Interviewer: The surface this binder covers, on a WYL domain containing protein, mixes exposed aromatic rings with many lysines and arginines, spread over strands, loops and helices.

The target sequence is: MIDTNIDDLLKTGIVEFEFEKADGSVKTVKGTRDLSCIAEEFHPKPRPVKLDEDGNEIKYEKTEKQKATCGYFDVDAQGWRSFKRANLIKVVSYD

The starting minibinder, 65 residues long, is: QNQKKKRRRKEERRELREILIIYLRGVMNGKAEEQPEKMDMIVDLIIEDDDEETAELAHLYFQLL

The predicted pose of the binder on its target:
């Protein structure tokens, strides 16, 4: 297993981590995907189930670009942000 | 001049963001399907972006998981 799994850490609380942006600059953020750390107004909303022509639930497969992108809620900015998972430099701290 | 180029880029980005917000709301309401090309365009717009104007697009995108 990879020494650091940012996705698992984000689910459990607030993570301070560092990543490289496409322009070469480095950014340090405090992010989370733990809903208990995120105000309800930023939580996912329910949506209708989509059905195909045969009445089966449509299940969308994420693209490679989507899979490579890690989303997090930036606790300082109070908004959803993202970065390329492969550009993670290090995890500074976590709960 | 750099001011004109910067303004033109902002206008193009704003227009695309608005189109994709409408698209994502359609997806959330069951009026449109997830399309890989549009999802990739959304990812390109929101990746690493700190812009408050992009926050609504990012919010909608992350509601889809």
């Amino acid at each position: 297993m990879i020494d650091t799994n940012i996705d698992d850490l984000l689910k459990t609380g607030i993570v301070e981590f560092e990543f490289e942006k496409a322009d070469g600059s480095v950014k340090t953020v405090k992010g989370t995907r733990d809903l208990s750390c995120i105000a309800e107004e930023f939580h996912p909303k329910p949506r209708p189930v989509k059905l195909d022509e045969d009445g089966n639930e449509i299940k969308y497969e994420k693209t490679e670009k989507q899979k490579a992108t890690c989303g997090y809620f930036d606790v300082d900015a109070q908004g959803w942000r993202s970065f390329k998972r492969a550009n993670l430099i290090k995890v500074v701290s976590y709960d | 001049q750099n001011q004109k180029k910067k303004r033109r880029r902002k206008e193009e980005r704003r227009e695309l963001r608005e189109i994709l917000i409408i698209y994502l709301r359609g997806v959330m309401n069951g009026k449109a399907e997830e399309q890989p090309e549009k999802m990739d365009m959304i990812v390109d717009l929101i990746i690493e972006d700190d812009d408050e104007e992009t926050a609504e697009l990012a919010h909608l995108y992350f509601q889809l998981l």

How do they fit together?

Designer: Every structure and binding outcome here is computed, not measured. The binder's second helix lies along target Tyr60, Thr63, Lys65 and Gln66, and the following loop reaches the strand carrying target Ser82. Its third helix meets target Phe42 and Trp80. Each mutant is compared with the baseline, the best design so far.

Interviewer: What does Q63K do in the third helix?

Designer: It ranks about level with the start, which stays the baseline. Binder Gln63 rests against target Lys45. Lysine keeps that contact and adds a hydrogen bond between the two backbones, but it also brings two positive charges together, so gain and cost may cancel.

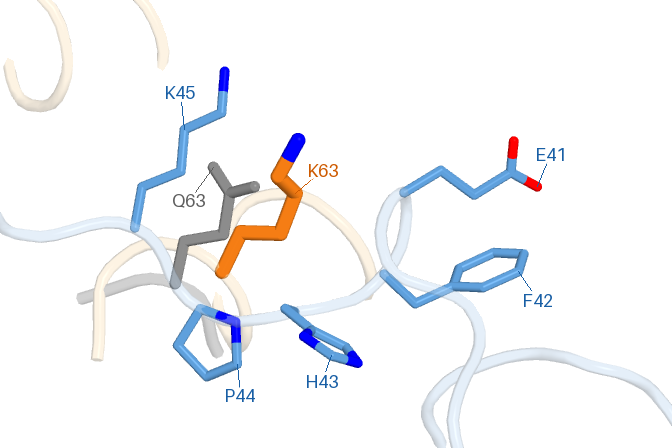
Q63K is shown with the old side chain in gray, the new one in orange, and target residues including Glu41, Phe42 and Lys45 in blue. The close-ups each come from a single predicted structure, whose polar contacts are dashed; the discussion ignores those that don't recur across predictions.

Interviewer: And E48D, in the loop after the second helix?

Designer: It is predicted to be tolerated, with no gain. The shorter acid still touches target Lys21 and hydrogen-bonds to the backbones of target Ala22 and Ser82, so glutamate's extra reach seems unnecessary.

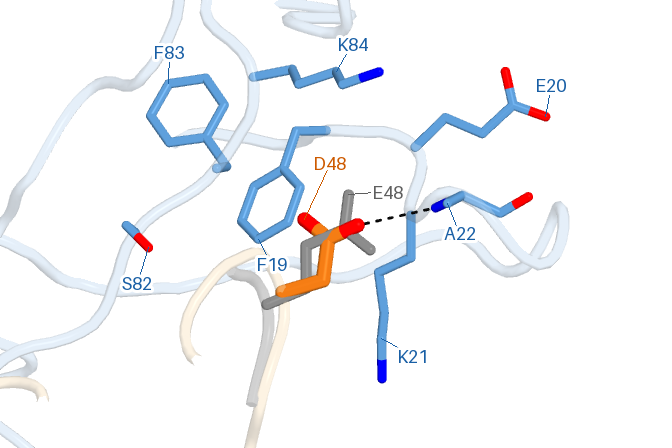
E48D is shown near target Lys21, Ala22 and Ser82.

Interviewer: What about M39L in the second helix?

Designer: The ranking hardly moves. Binder Met39 lies against target Tyr60 and Gln66, while leucine reaches only Tyr60. Target Gln66 trades its hydrogen bond with binder Tyr61 for bonds with binder Pro36 and Asp40, which may compensate.

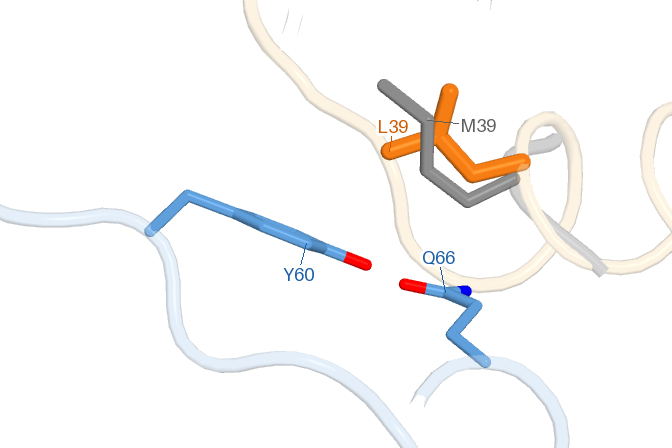
M39L is shown with target Tyr60 and Gln66.

Interviewer: E48F puts an aromatic ring in the loop. How does it fare?

Designer: It comes out about even, so the baseline stays. Phenylalanine only grazes target Ala22, giving up the glutamate's hydrogen bonds, and binder Ile47 loses target Ser82 and Phe83. Binder Asp50 gains a backbone hydrogen bond to target Lys27. The contacts of binder Glu48 appear to be dispensable.

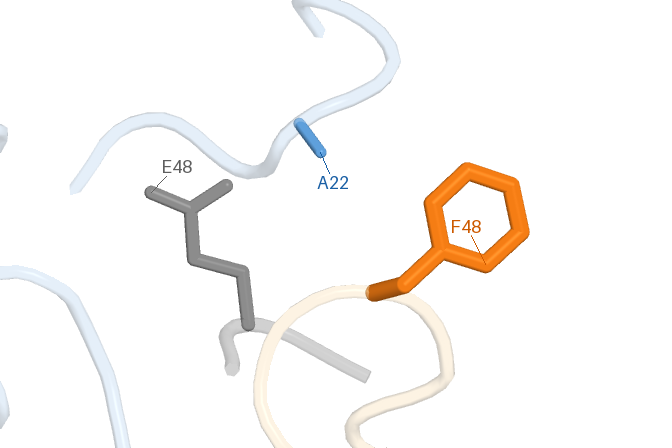
E48F is shown beside target Ala22, with the old binder laid onto the new pose.

Interviewer: What happens with H59N in the third helix?

Designer: The modelled interaction gets stronger, and this mutant becomes the baseline. Like histidine, asparagine sits against target Phe42, and it adds a hydrogen bond to the backbone of target Trp80. Elsewhere, binder Met28 meets target Lys45, binder Gln63 bonds to the backbone of target Glu41, and the bond to target Lys50 passes from binder Ala32 to Gly30. A medium-sized side chain may simply fit better than the ring, so the new bond need not be the cause.

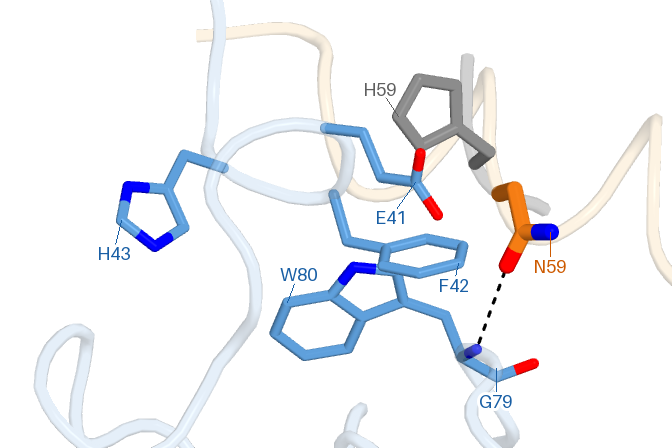
H59N is shown with target Phe42, Gly79 and Trp80.

Interviewer: How about D49E in the loop?

Designer: That ranks lower. Binder Asp49 only brushes target Arg81, and glutamate finds no lasting partner. Binder Ile47 loses target Ser82 and Phe83, but E48F tolerates the same loss, so the contacts don't clearly explain this result.

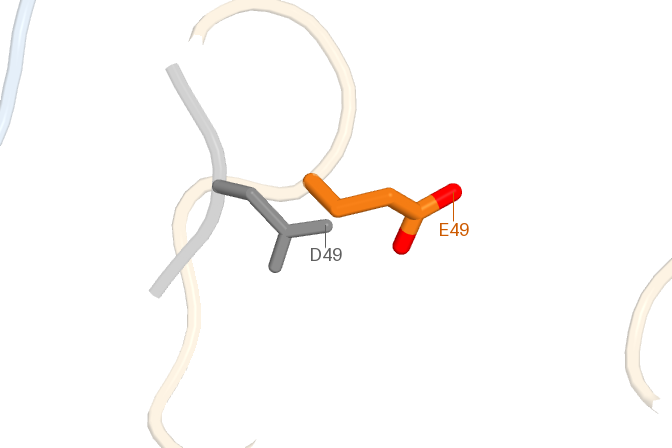
D49E is shown with no target residue close enough to draw.

Interviewer: And the same swap in the second helix, D44E?

Designer: It is predicted to be neutral, and Asp44 stays in the binder. Either acid lies against target Lys65 and forms a salt bridge with it. The flexible lysine can probably accommodate both lengths.

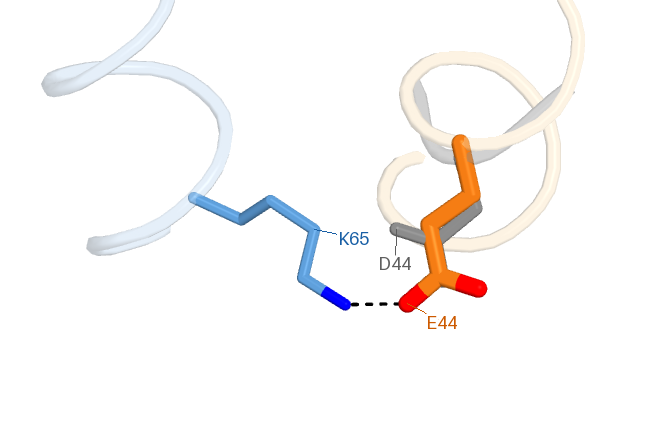
D44E is shown next to target Lys65.

Interviewer: What does F62L do in the third helix?

Designer: It is expected to hurt. In the baseline, binder Phe62 covers target Gly71, Trp80 and Ser82. Leucine keeps the first two but touches target Arg81 in place of Ser82, and binder Glu48 loses its contacts. Glycine has no side chain, so it likely leaves a space on the strands that a flat ring fills better than a branched chain.

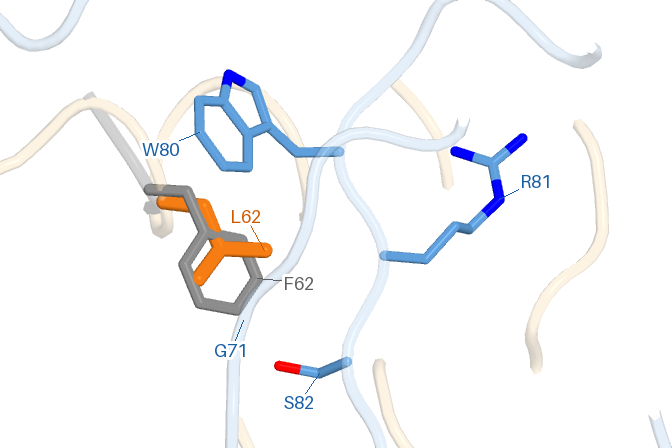
F62L is shown with target Gly71, Trp80, Arg81 and Ser82.

Interviewer: D40Q removes a charge from the second helix. What follows?

Designer: The mutant comes out behind in the prediction. Glutamine keeps the aspartate's hydrogen bond to target Thr63 and its contact with target Lys65, while other contacts shift, including the loss of those at binder Glu48. One plausible cost is the missing negative charge beside that lysine.

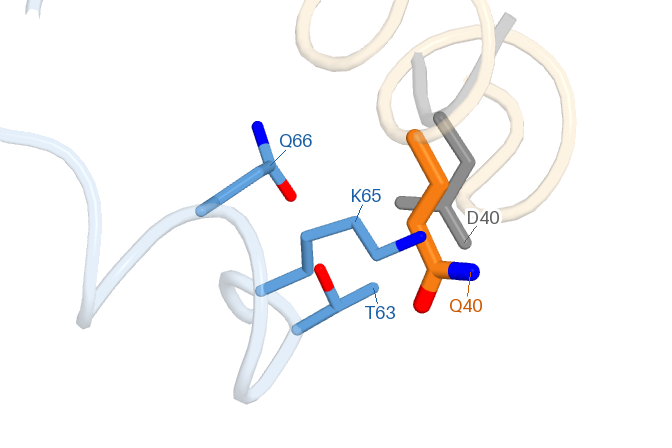
D40Q is shown alongside target Thr63, Lys65 and Gln66.

Interviewer: And V43L, one turn along?

Designer: The modelled interaction gets weaker. Leucine touches target Lys65, Gln66 and Thr69 just as valine does, but binder Met39 loses target Gln66 and binder Asp44 no longer nestles against target Lys65. The larger side chain may push its neighbours away from the surface.

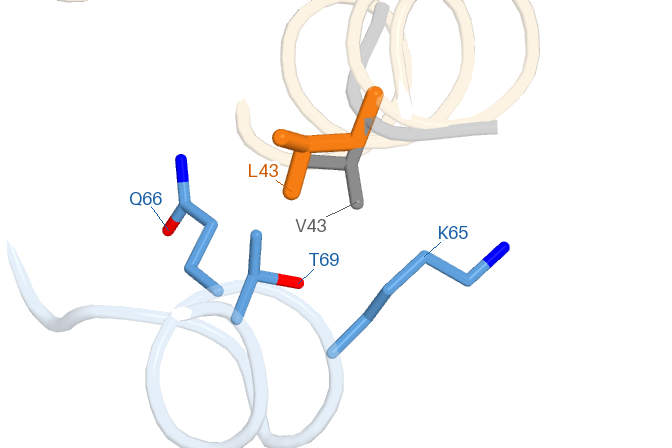
V43L is shown with target Lys65, Gln66 and Thr69.

Interviewer: How does F62T compare?

Designer: It is predicted to be damaging. Threonine holds on to target Trp80 but loses the ring's contacts with target Gly71 and Ser82, and the binder's loop rearranges its contacts. A small polar side chain seems unable to cover this patch.

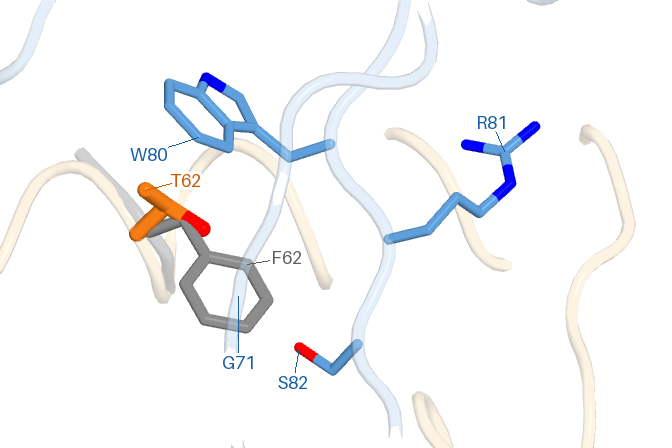
F62T is shown near target Gly71, Trp80 and Ser82.

Interviewer: What about Q63L?

Designer: It ranks below the baseline. Leucine keeps the backbone bond with target Lys45 and leans on target Phe42, but it cannot make glutamine's hydrogen bond to the backbone of target Glu41. Binder Met28 also loses target Lys45. The added nonpolar contact apparently doesn't repay the losses.

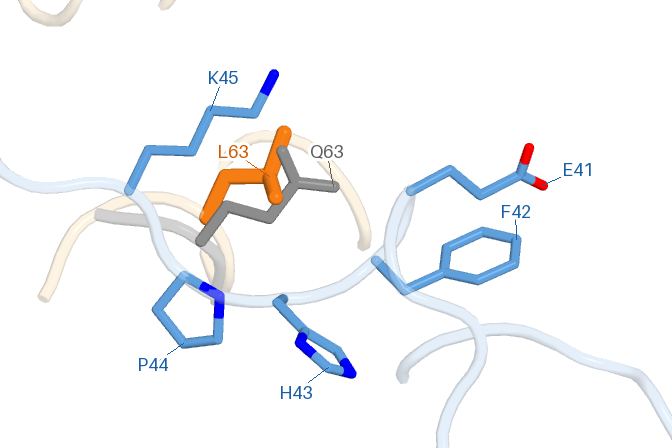
Q63L is shown with target Glu41, Phe42 and Lys45.

Interviewer: And I46Q, at the end of the second helix?

Designer: This change is expected to hurt. Both side chains only skim target Ser82, and neighbouring binder Ile47 loses its contact with that serine. That explains little, although isoleucine might help position the loop from within the binder.

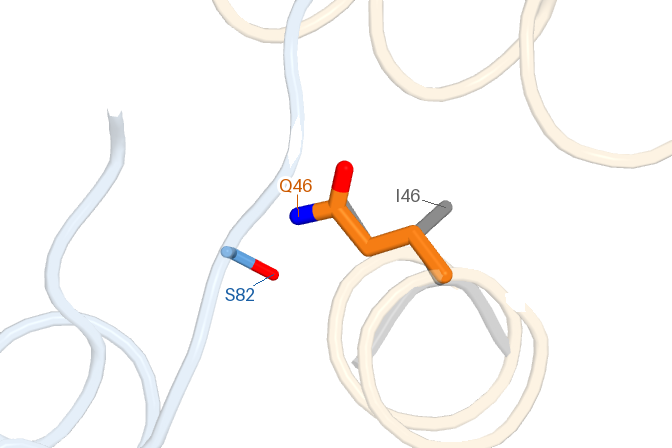
I46Q is shown beside target Ser82.

Interviewer: N59L replaces the asparagine with a nonpolar residue. What is the result?

Designer: It is predicted to be tolerated, though the baseline keeps Asn59. Leucine stays against target Phe42 without the hydrogen bond to target Trp80, while binder Pro36 and Met39 pick up target Tyr60 and a few other contacts drop away. Leucine and asparagine have similar shapes, which suggests that fit matters more here than that bond.

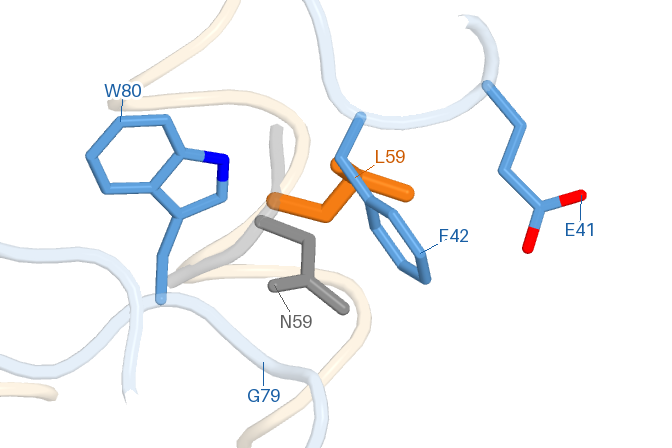
N59L is shown with target Phe42, Gly79 and Trp80.

Interviewer: What does A58V do next door?

Designer: It comes out ahead in the prediction and joins H59N in the baseline. Binder Ala58 scarcely reaches target Trp80, whereas valine sits against it, probably burying more of the large aromatic side chain. Binder Pro36 and Met39 also gain target Tyr60, the bond to target Lys50 returns to binder Ala32, and binder Val43 loses target Thr69.

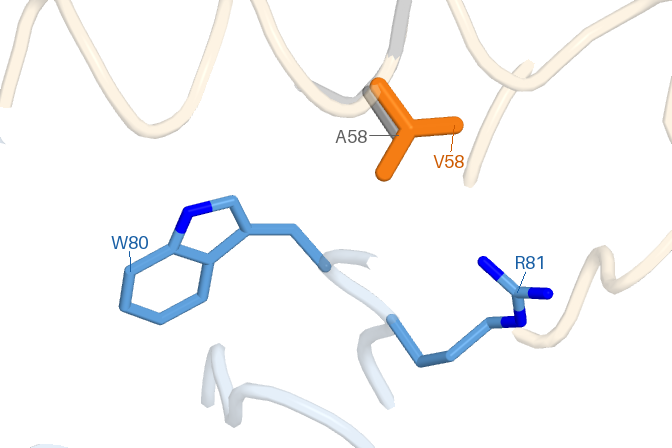
A58V is shown with target Trp80 and Arg81.

Interviewer: F62Y adds a hydroxyl to the ring. How does that fare?

Designer: It ranks lower. Tyrosine keeps the contacts with target Gly71, Trp80 and Ser82 and even hydrogen-bonds to the serine. However, binder Glu48 loses target Lys21 and Ala22, and binder Ala32 loses target Lys50. Accommodating the hydroxyl, and stripping water from it, may cost more than its bond returns.

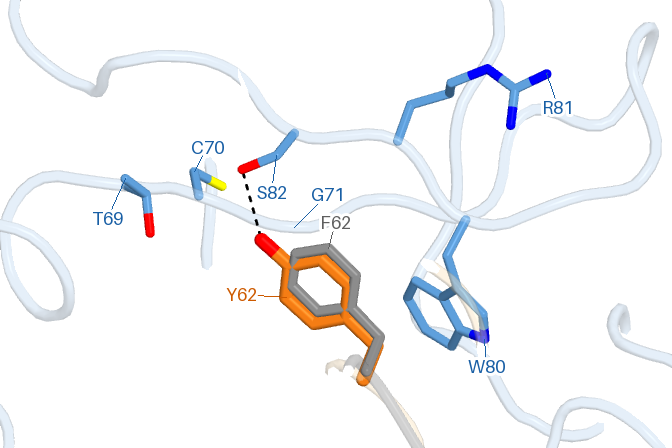
F62Y is shown with target Thr69, Gly71, Trp80 and Ser82.

Interviewer: And N59S?

Designer: The modelled interaction weakens. Binder Asn59 now lies against both target Phe42 and Trp80 and bonds to the latter's backbone. Serine makes only glancing contact and no such bond. Since leucine is tolerated without the bond, serine is probably just too small.

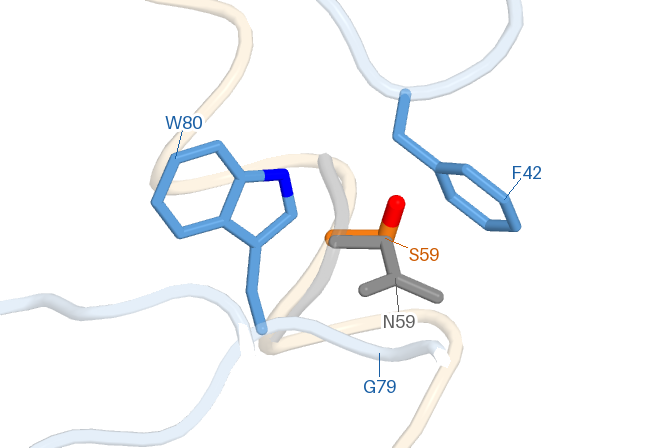
N59S is shown near target Phe42, Gly79 and Trp80.

Interviewer: What does Q63K do on this baseline?

Designer: Here it is predicted to be damaging. Binder Gln63 now touches target Phe42 and Lys45 and bonds to the backbones of target Glu41 and Lys45. Lysine gives all that up for a backbone hydrogen bond to target Lys62, in an altered pose. The same change is neutral in the starting design, perhaps because glutamine has fewer contacts to lose there.

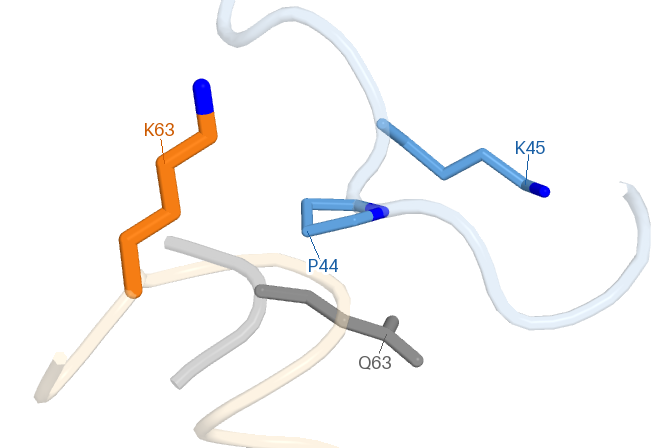
Q63K is shown near target Pro44 and Lys45, with the old binder laid onto the new pose.

Interviewer: Which design is best overall?

Designer: The one carrying H59N and A58V. It ranks far higher than the start, and its interface is predicted with confidence.

Its sequence is: QNQKKKRRRKEERRELREILIIYLRGVMNGKAEEQPEKMDMIVDLIIEDDDEETAELVNLYFQLL

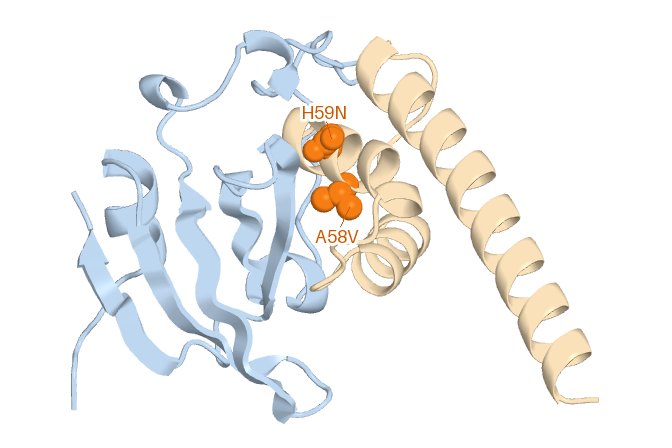
The whole final complex is shown with the target in pale blue, the binder in pale orange, and the side chains changed by H59N and A58V as orange spheres.

Interviewer: So what does this target want from a binder?

Designer: The predictions favor a third helix fitted closely around target Trp80 and Phe42. On the binder, that means valine at 58, a medium-sized side chain such as asparagine or leucine at 59, phenylalanine at 62 over target Gly71, and glutamine at 63 to reach the backbone of target Glu41.

Along the second helix, they favor aspartate at 40 and either acid at 44 near target Lys65, with a compact valine at 43 and isoleucine at 46. Binder positions 39 and 48 accept the replacements tried. Binder Ile47 lies across the target's strands, and binder Glu34 and Asp50 form salt bridges with target Arg47 and Lys27, respectively, though no mutant tests those positions.

The predictions argue against shrinking the binder's ring at 62 or adding a hydroxyl to it, and against serine at 59, leucine or lysine at 63, glutamine at 40 or 46, and longer side chains at 43 or 49.